# A minibinder against a PqqD family protein

The binder covers a largely nonpolar surface of the PqqD family protein from Microbacterium esteraromaticum. Strands supply aromatic and small side chains, and the adjoining loops add prolines, aliphatic residues and aspartates. The binder is a helical miniprotein of 64 residues.

Target sequence: MSDTLHPHPLCGVFDDGAELYVARLPDGPILALDEVSALIWRSAAYGSRADVVARVVEATGEAPEAVRPYIDAFLDDLVSRGLLVVTPGV

Starting binder sequence: MKFKIRNPAEILKKLGLTEEKAIKIVRKFVEIGAEMFGNYSEEEIEEMKKEAVEDVKEYYKERQ

Modelled complex:
């Protein structure tokens, strides 16, 4: 059973077509997410870390082990900023 | 219920955004926050937007 991720309920999201902007409201800084970071964000919506890795591998053609450390570090950063929430597995 | 968008400088630093673009983004996030946190009048929302816009403009002055 894997932990799952979802956006924090107080996270605001604005997609202007070029970048994805996210912020933990009311006090969190606004972050701009580039194409890969935005893919990670969207893939983390109600999914596991494994789901995110699979989506990034599909989009980029990179090996899972090549991208997993970056993805894990980025997801940890989003959780630490209060933008993503982890729902523990059993 | 009052809130303030913090740290628009992170957007500005990361992407080198024009002042106009940064203003658009912070105004949008005020709208999102107002809907999320309470029942604000149109006048209150515009006042909150003005405050956020002033913070962005001050940042741009310091960068000149």
């Amino acid at each position: 059973m894997s932990d799952t991720l979802h956006p924090h309920p107080l996270c605001g999201v604005f997609d202007d077509g070029a970048e994805l902007y996210v912020a933990r409201l009311p006090d969190g800084p606004i972050l701009a997410l580039d194409e890969v970071s935005a893919l990670i964000w969207r893939s983390a919506a109600y999914g596991s870390r494994a789901d995110v890795v699979a989506r990034v591998v599909e989009a980029t053609g990179e090996a899972p082990e090549a991208v997993r450390p970056y993805i894990d570090a980025f997801l940890d950063d989003l959780v630490s900023r209060g933008l993503l929430v982890v729902t523990p597995g059993v | 219920m009052k809130f303030k968008i913090r740290n628009p400088a992170e957007i500005l630093k990361k992407l080198g955004l024009t002042e106009e673009k940064a203003i658009k983004i912070v105004r949008k996030f005020v709208e999102i926050g107002a809907e999320m946190f309470g029942n604000y009048s149109e006048e209150e929302i515009e006042e909150m937007k003005k405050e956020a816009v002033e913070d962005v403009k001050e940042y741009y002055k310091e960068r000149q």

All structures, and all gains, losses and neutral effects, are computational estimates rather than measurements. Each trial mutates the running best, initially the starting design, and is compared with it. Mutations always refer to the binder.

## Helix 2 and its surroundings

Trial 1 combines F29H, M36Y and F37I. Binder Phe29, in helix 2, lies against target Gly12, Phe14, Tyr21, Val22, Ala23 and Ile30. Binder Met36 and Phe37 cover target Leu10 and Leu25, with Phe37 also reaching Pro26. After these mutations, the binder is predicted to bind far more loosely. No reliable pose emerges. Disrupted nonpolar packing is a plausible cause, but this trial cannot apportion the loss.

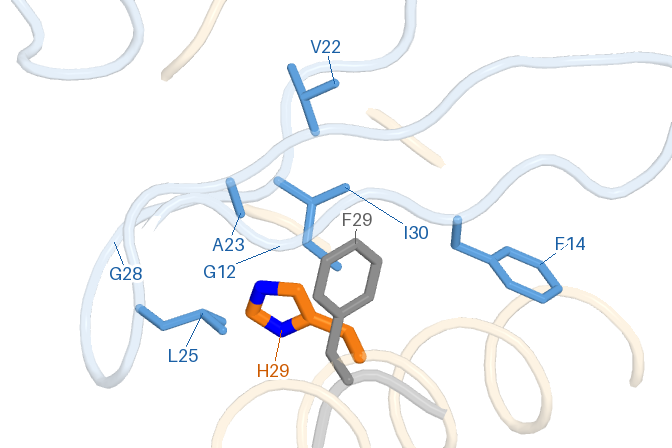
F29H, with the old side chain in gray and the new in orange, among target residues in blue that include Gly12, Phe14, Ala23 and Ile30. In every panel, a dashed line is a polar contact in that particular model; some don't hold up in repeat predictions, and the text doesn't count them.

Trial 2 makes K28R in helix 2, where the lysine rests against target Phe14. The mutation appears to have little effect on predicted binding. Arginine keeps that contact, and binder Phe29 additionally meets target Val13. One long, positive side chain probably substitutes for the other.

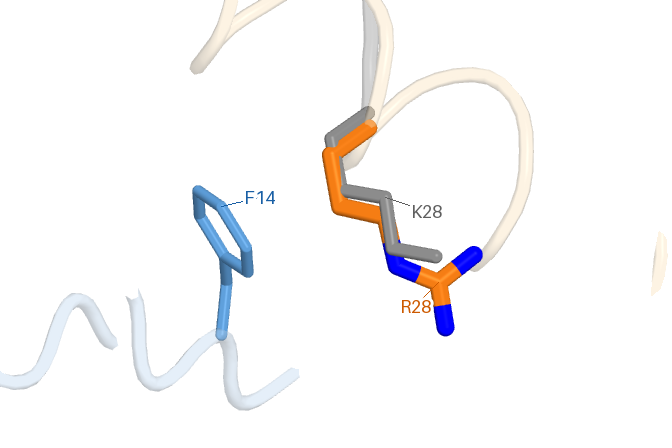
K28R beside target Phe14.

Trial 3 makes E10M at a helix 1 position with no lasting target contact. Computed affinity turns out about the same. Methionine also stays clear of the target, which may explain the indifference, and binder Ile32 loses its contact with target Leu25 at no evident cost.

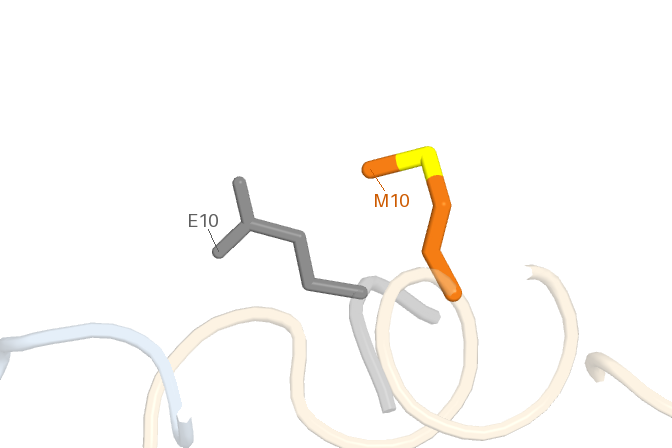
E10M, with the old binder overlaid on the new pose and no target residue close enough to draw.

Trial 4 tests F29H alone, replacing the ring that spans the target strands and Ile30. The prediction flags a large affinity loss, and the binder cannot be placed with confidence. Histidine is smaller and more polar than phenylalanine, and burying its nitrogens on this patch is probably costly. This mutation could by itself account for trial 1.

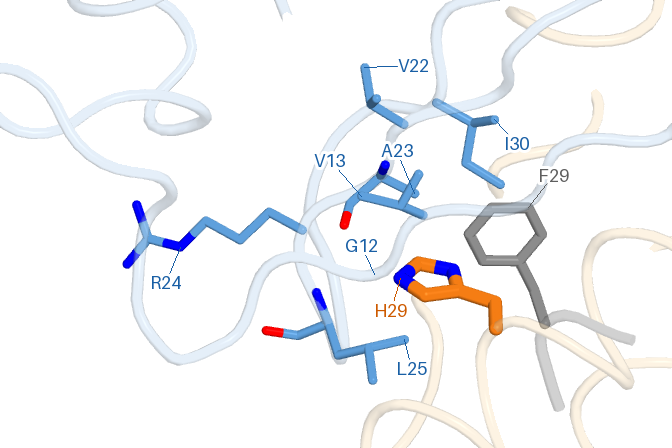
F29H among target residues including Gly12, Val22, Ala23 and Ile30.

Trial 5 makes F37N in the loop after helix 2, where the ring covers target Leu10, Leu25 and Pro26. After this mutation, the binder is expected to bind more loosely. The pose is uncertain, but a short, polar amide is presumably a poor partner for leucine and proline.

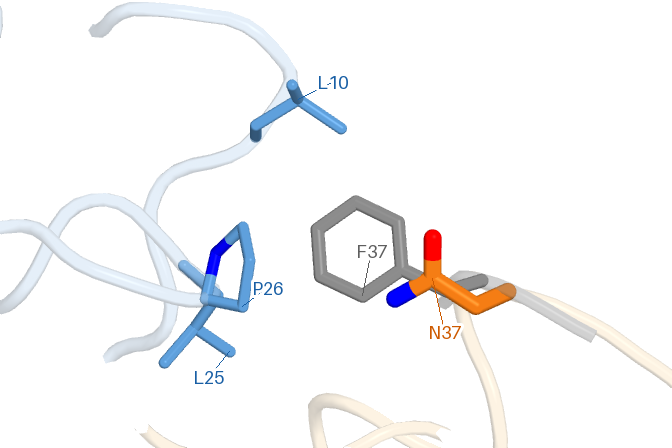
F37N beside target Leu10, Leu25 and Pro26.

Trial 6 combines R6N, K28I and F37M. Binder Arg6 lies against target Asp27, Lys28 against target Phe14, and Phe37 against the leucine and proline patch. The set appears to impair predicted binding. With no dependable pose, the cause remains open, although the shorter reach at position 6 and the missing ring at position 37 are candidates.

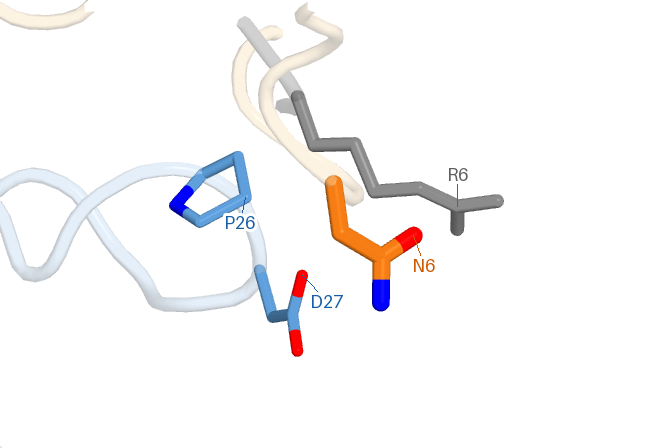
R6N near target Pro26 and Asp27.

Trial 7 makes K28A, trimming the lysine that meets target Phe14. Modelled affinity turns out essentially unchanged. Alanine still touches Phe14. Since lysine, arginine and alanine fare alike, the contact probably needs neither length nor positive charge.

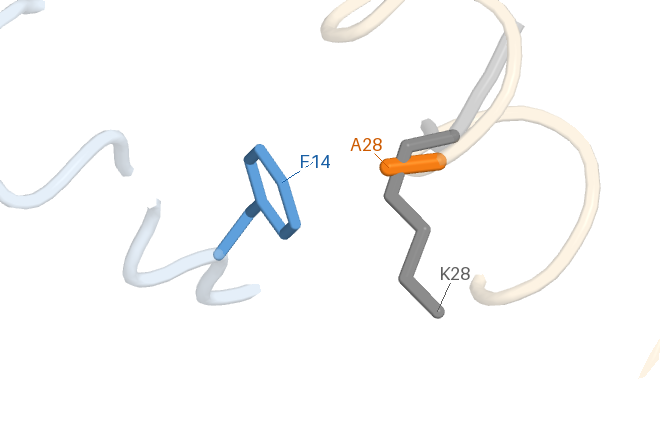
K28A beside target Phe14.

Trial 8 combines K14L, K21T and M36R. Binder Lys14 has no stable partner on the target, Lys21 forms a salt bridge with target Asp16, and Met36 sits on target Leu10 and Leu25. The prediction flags a large affinity loss and gives no trustworthy pose. Threonine cannot form the salt bridge, and arginine would bring charge to the leucines, so either could contribute. The starting design remains the running best.

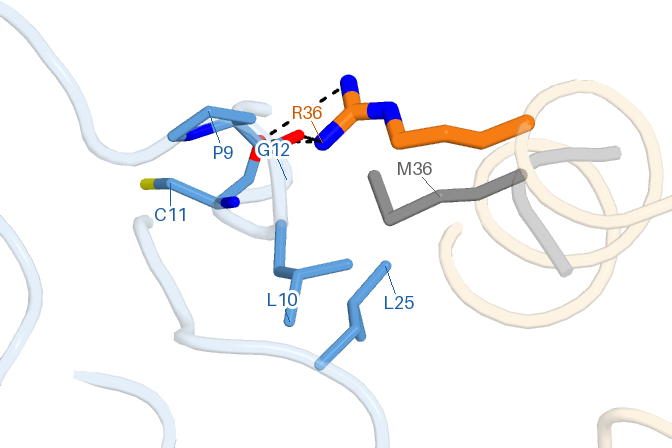
M36R near target Pro9, Leu10, Cys11, Gly12 and Leu25.

## Helix 1 and the facing target loop

Trial 9 makes K14I in helix 1, replacing a lysine that does not steadily engage the target. After this mutation, the binder is predicted to bind much as before. The pose shifts, yet isoleucine finds no lasting contact, so its nonpolar surface apparently goes unused. The mutation is not kept.

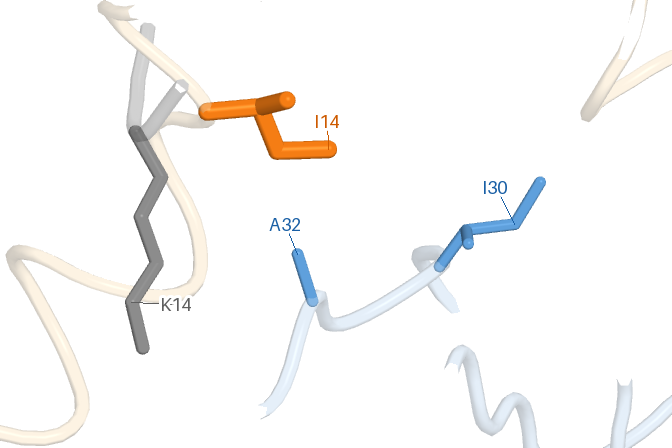
K14I with target Ile30 and Ala32.

Trial 10 combines P8A and I11S in helix 1 with E43K in helix 3. Of the old residues, only Ile11 consistently touches the target, at Ile30. The set appears to improve predicted binding greatly, and it becomes the running best.

Binder Ser11 fits against target Pro29 and Ile30 and hydrogen bonds to the Ile30 backbone. Binder Asn7 gains a hydrogen bond to the backbone of target Asp27. Ala8 only grazes target Ile30, and Lys43 makes no steady contact. A small side chain with a hydroxyl may let helix 1 settle against the target loop, and removing proline may help the binder backbone adjust. None of the three mutations is tested alone, so the gain belongs to the set.

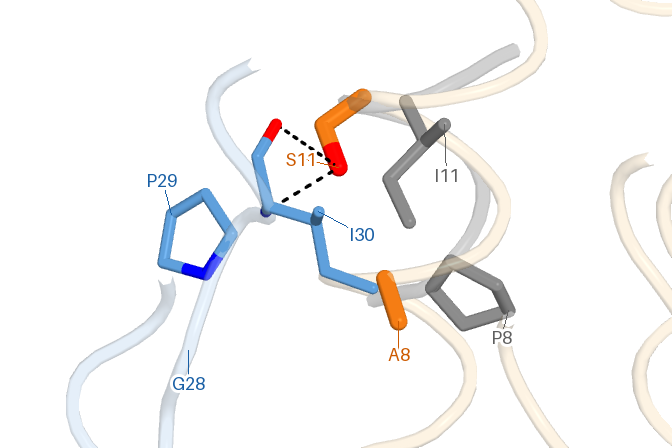
I11S and P8A near target Gly28, Pro29 and Ile30, with the old binder overlaid on the new pose.

## The binder loops around target Pro26

Trial 11 combines K2I, F3Y and A8L. In the running best, Lys2 has no steady contact, Phe3 lies on target Leu25 and Pro26, and Ala8 brushes target Ile30. Predicted affinity turns out far lower. Ile2 remains unengaged, Tyr3 only skims target Pro26, and Leu8 packs against target Ile30 while binder Ser11 ceases to. The leucine may crowd the serine, or the added hydroxyl may unseat the ring at position 3.

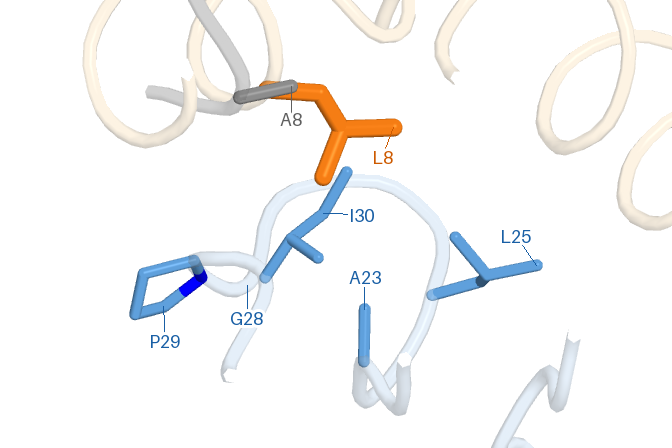
A8L near target Ala23, Leu25, Gly28, Pro29 and Ile30.

Trial 12 combines the loop mutations F3A, N7D and L17V. Binder Phe3 covers target Leu25 and Pro26, Asn7 bonds to the target Asp27 backbone and touches Pro29, and Leu17 grazes target Tyr21. The calculation flags a large drop in affinity. Ala3 and Asp7 hold no steady contacts, and binder Ser11 loses both its packing and its hydrogen bond. Val17 still grazes Tyr21. Aspartate lacks the amide donor of asparagine and may be repelled by target Asp27, which together with the missing ring could release this segment.

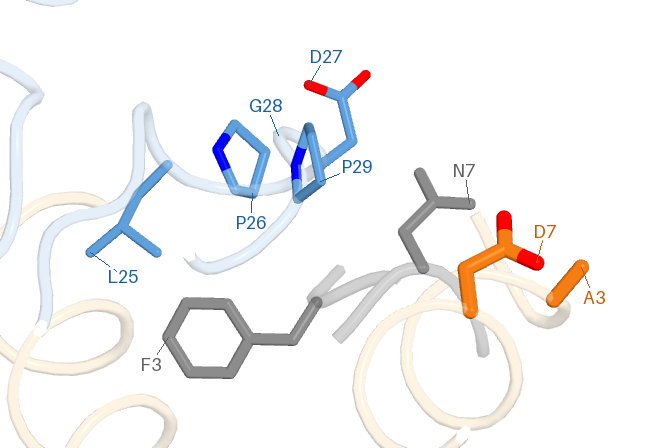
N7D and F3A along the target loop from Leu25 to Pro29.

Trial 13 makes F3M alone, changing the residue over target Leu25 and Pro26. After this mutation, the binder is predicted to bind more loosely. Methionine retains Pro26 but not Leu25, suggesting that a flexible chain covers this spot less well than a flat, nonpolar ring.

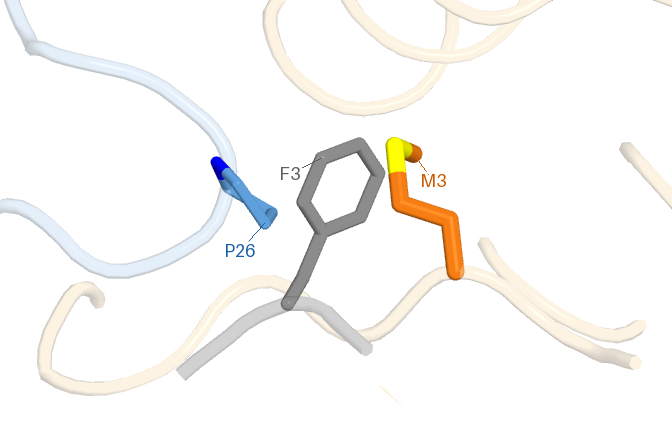
F3M beside target Pro26, with the old binder overlaid on the new pose.

Trial 14 makes F37M alone, at the ring that meets target Leu10, Leu25 and Pro26. The mutation appears to impair modelled binding severely. Methionine makes only glancing contact with Leu10 and Pro26, and binder Ile25 loses a contact with target Phe14. Because asparagine also fares worse here, the site probably rewards the breadth and rigidity of phenylalanine as well as its nonpolar character. The trial 10 design remains the running best.

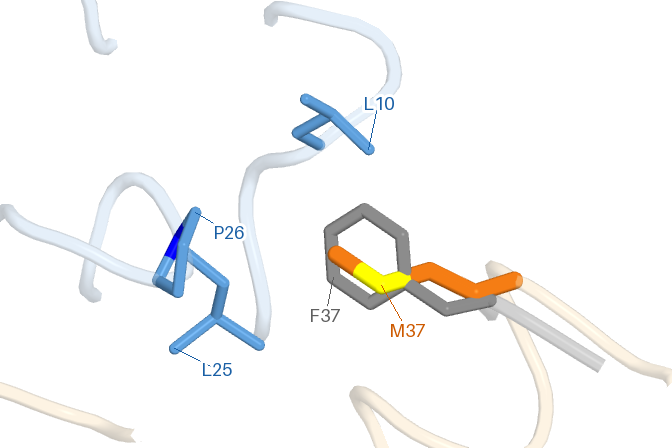
F37M beside target Leu10, Leu25 and Pro26.

## Helix 1 and the loop leading into it

Trial 15 makes K13Y at a helix 1 position without a stable target contact. Computed affinity turns out higher, and the mutation joins the running best. Tyrosine makes no steady contact either, so the interface contacts do not explain the gain.

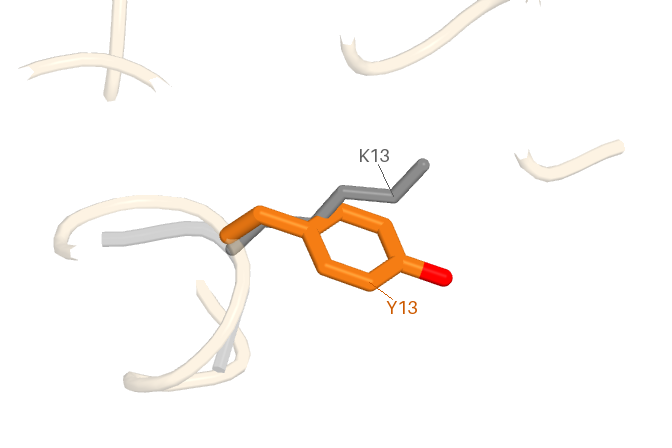
K13Y, with no target residue close enough to draw.

Trial 16 combines A8E, L15P and K28E. Binder Ala8 brushes target Ile30, Leu15 rests on target Ala32, and Lys28 meets target Phe14. The prediction flags a steep affinity loss. Pro15 no longer holds Ala32, whereas Glu8 touches target Pro29 and Glu28 keeps Phe14.

The binder's first loop also rearranges. Ile5 moves from target Leu25 to Ile30, and Arg6 trades its backbone hydrogen bond with target Pro26 and its salt bridge with Asp27 for packing against Gly28 and Pro29. Proline may distort helix 1, and the glutamates may suit an acidic target poorly, but these effects cannot be separated.

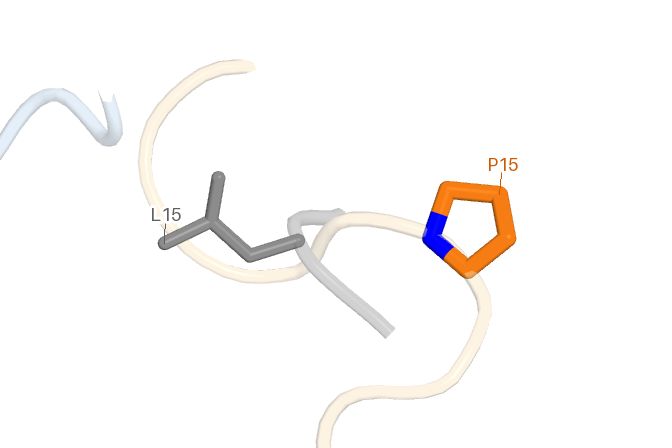
L15P, with the old binder overlaid on the new pose and no target residue close enough to draw.

Trial 17 makes L12I in helix 1, where the leucine lies against target Ile30. After this mutation, the binder is expected to bind more loosely. Isoleucine touches the same residue, so the contacts offer no explanation. Branching next to the backbone may suit the helix less well.

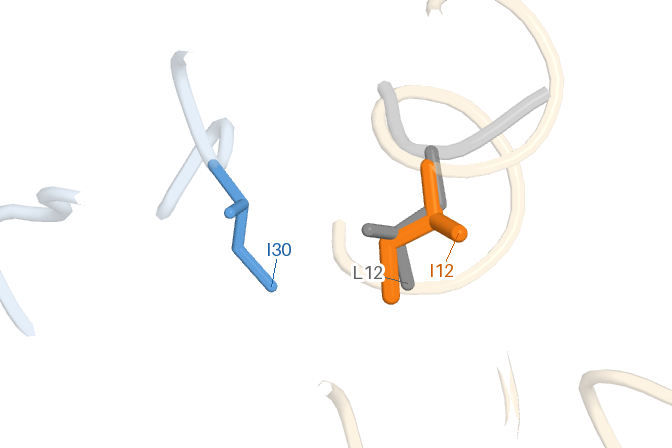
L12I beside target Ile30.

Trial 18 makes N7V just before helix 1. The asparagine touches target Pro29 and hydrogen bonds to the Asp27 backbone through both its own backbone and its side chain. The mutation appears to impair predicted binding greatly. Val7 gives up these interactions and meets target Ile30, as binder Leu15 now does, while binder Ile5 leaves target Leu25 and binder Ile25 leaves target Ile30. Valine, like the aspartate in trial 12, has no side-chain donor, which suggests that the amide helps align the binder and target loops.

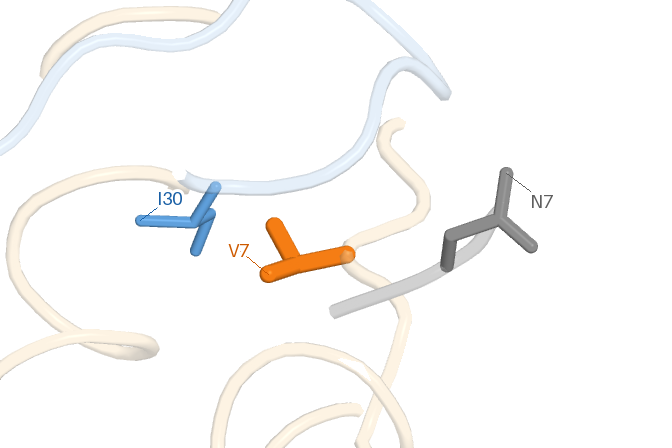
N7V beside target Ile30, with the old binder overlaid on the new pose.

## The whole interface

The best design overall is that of trial 15, carrying P8A, I11S, K13Y and E43K. It is predicted to bind far better than the starting design, and its interface is modelled with confidence.

Final binder sequence: MKFKIRNAAESLYKLGLTEEKAIKIVRKFVEIGAEMFGNYSEKEIEEMKKEAVEDVKEYYKERQ

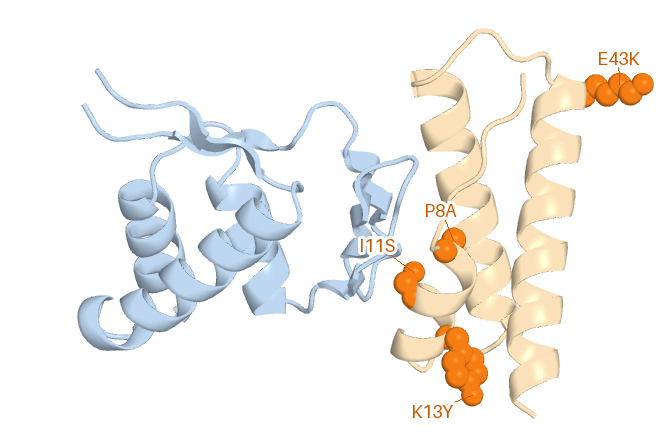
The final complex, with the target in pale blue, the binder in pale orange and the side chains that differ from the start as orange spheres.

The predictions favor a nonpolar center built on phenylalanine: binder Phe29 over the target strands, Phe37 on target Leu10, Leu25 and Pro26, and Phe3 on target Pro26. Leucine is preferred to isoleucine at binder position 12, against target Ile30. The best design also retains Leu15 on target Ala32, Met36 on the target leucines and Lys21 paired with target Asp16, although these are mutated only in combination. Binder Ile5 and Ile25 add packing that no mutation tests directly.

Along the target loop from Pro26 to Ile30, the predictions favor hydrogen bonds to the backbone, supplied by the amide of binder Asn7, the small hydroxyl side chain of Ser11 and the backbone of Arg6, whose side chain pairs with target Asp27. Tyrosine is favored at binder position 13 for reasons that remain unclear, while positions 10, 14 and 28 tolerate the single mutations tried. The predictions disfavor polar replacements at binder positions 29 and 37, methionine in place of the rings at 3 and 37, and loss of the amide at 7. On the weaker evidence of combined mutations, they also argue against larger side chains at 8, proline at 15 and arginine at 36.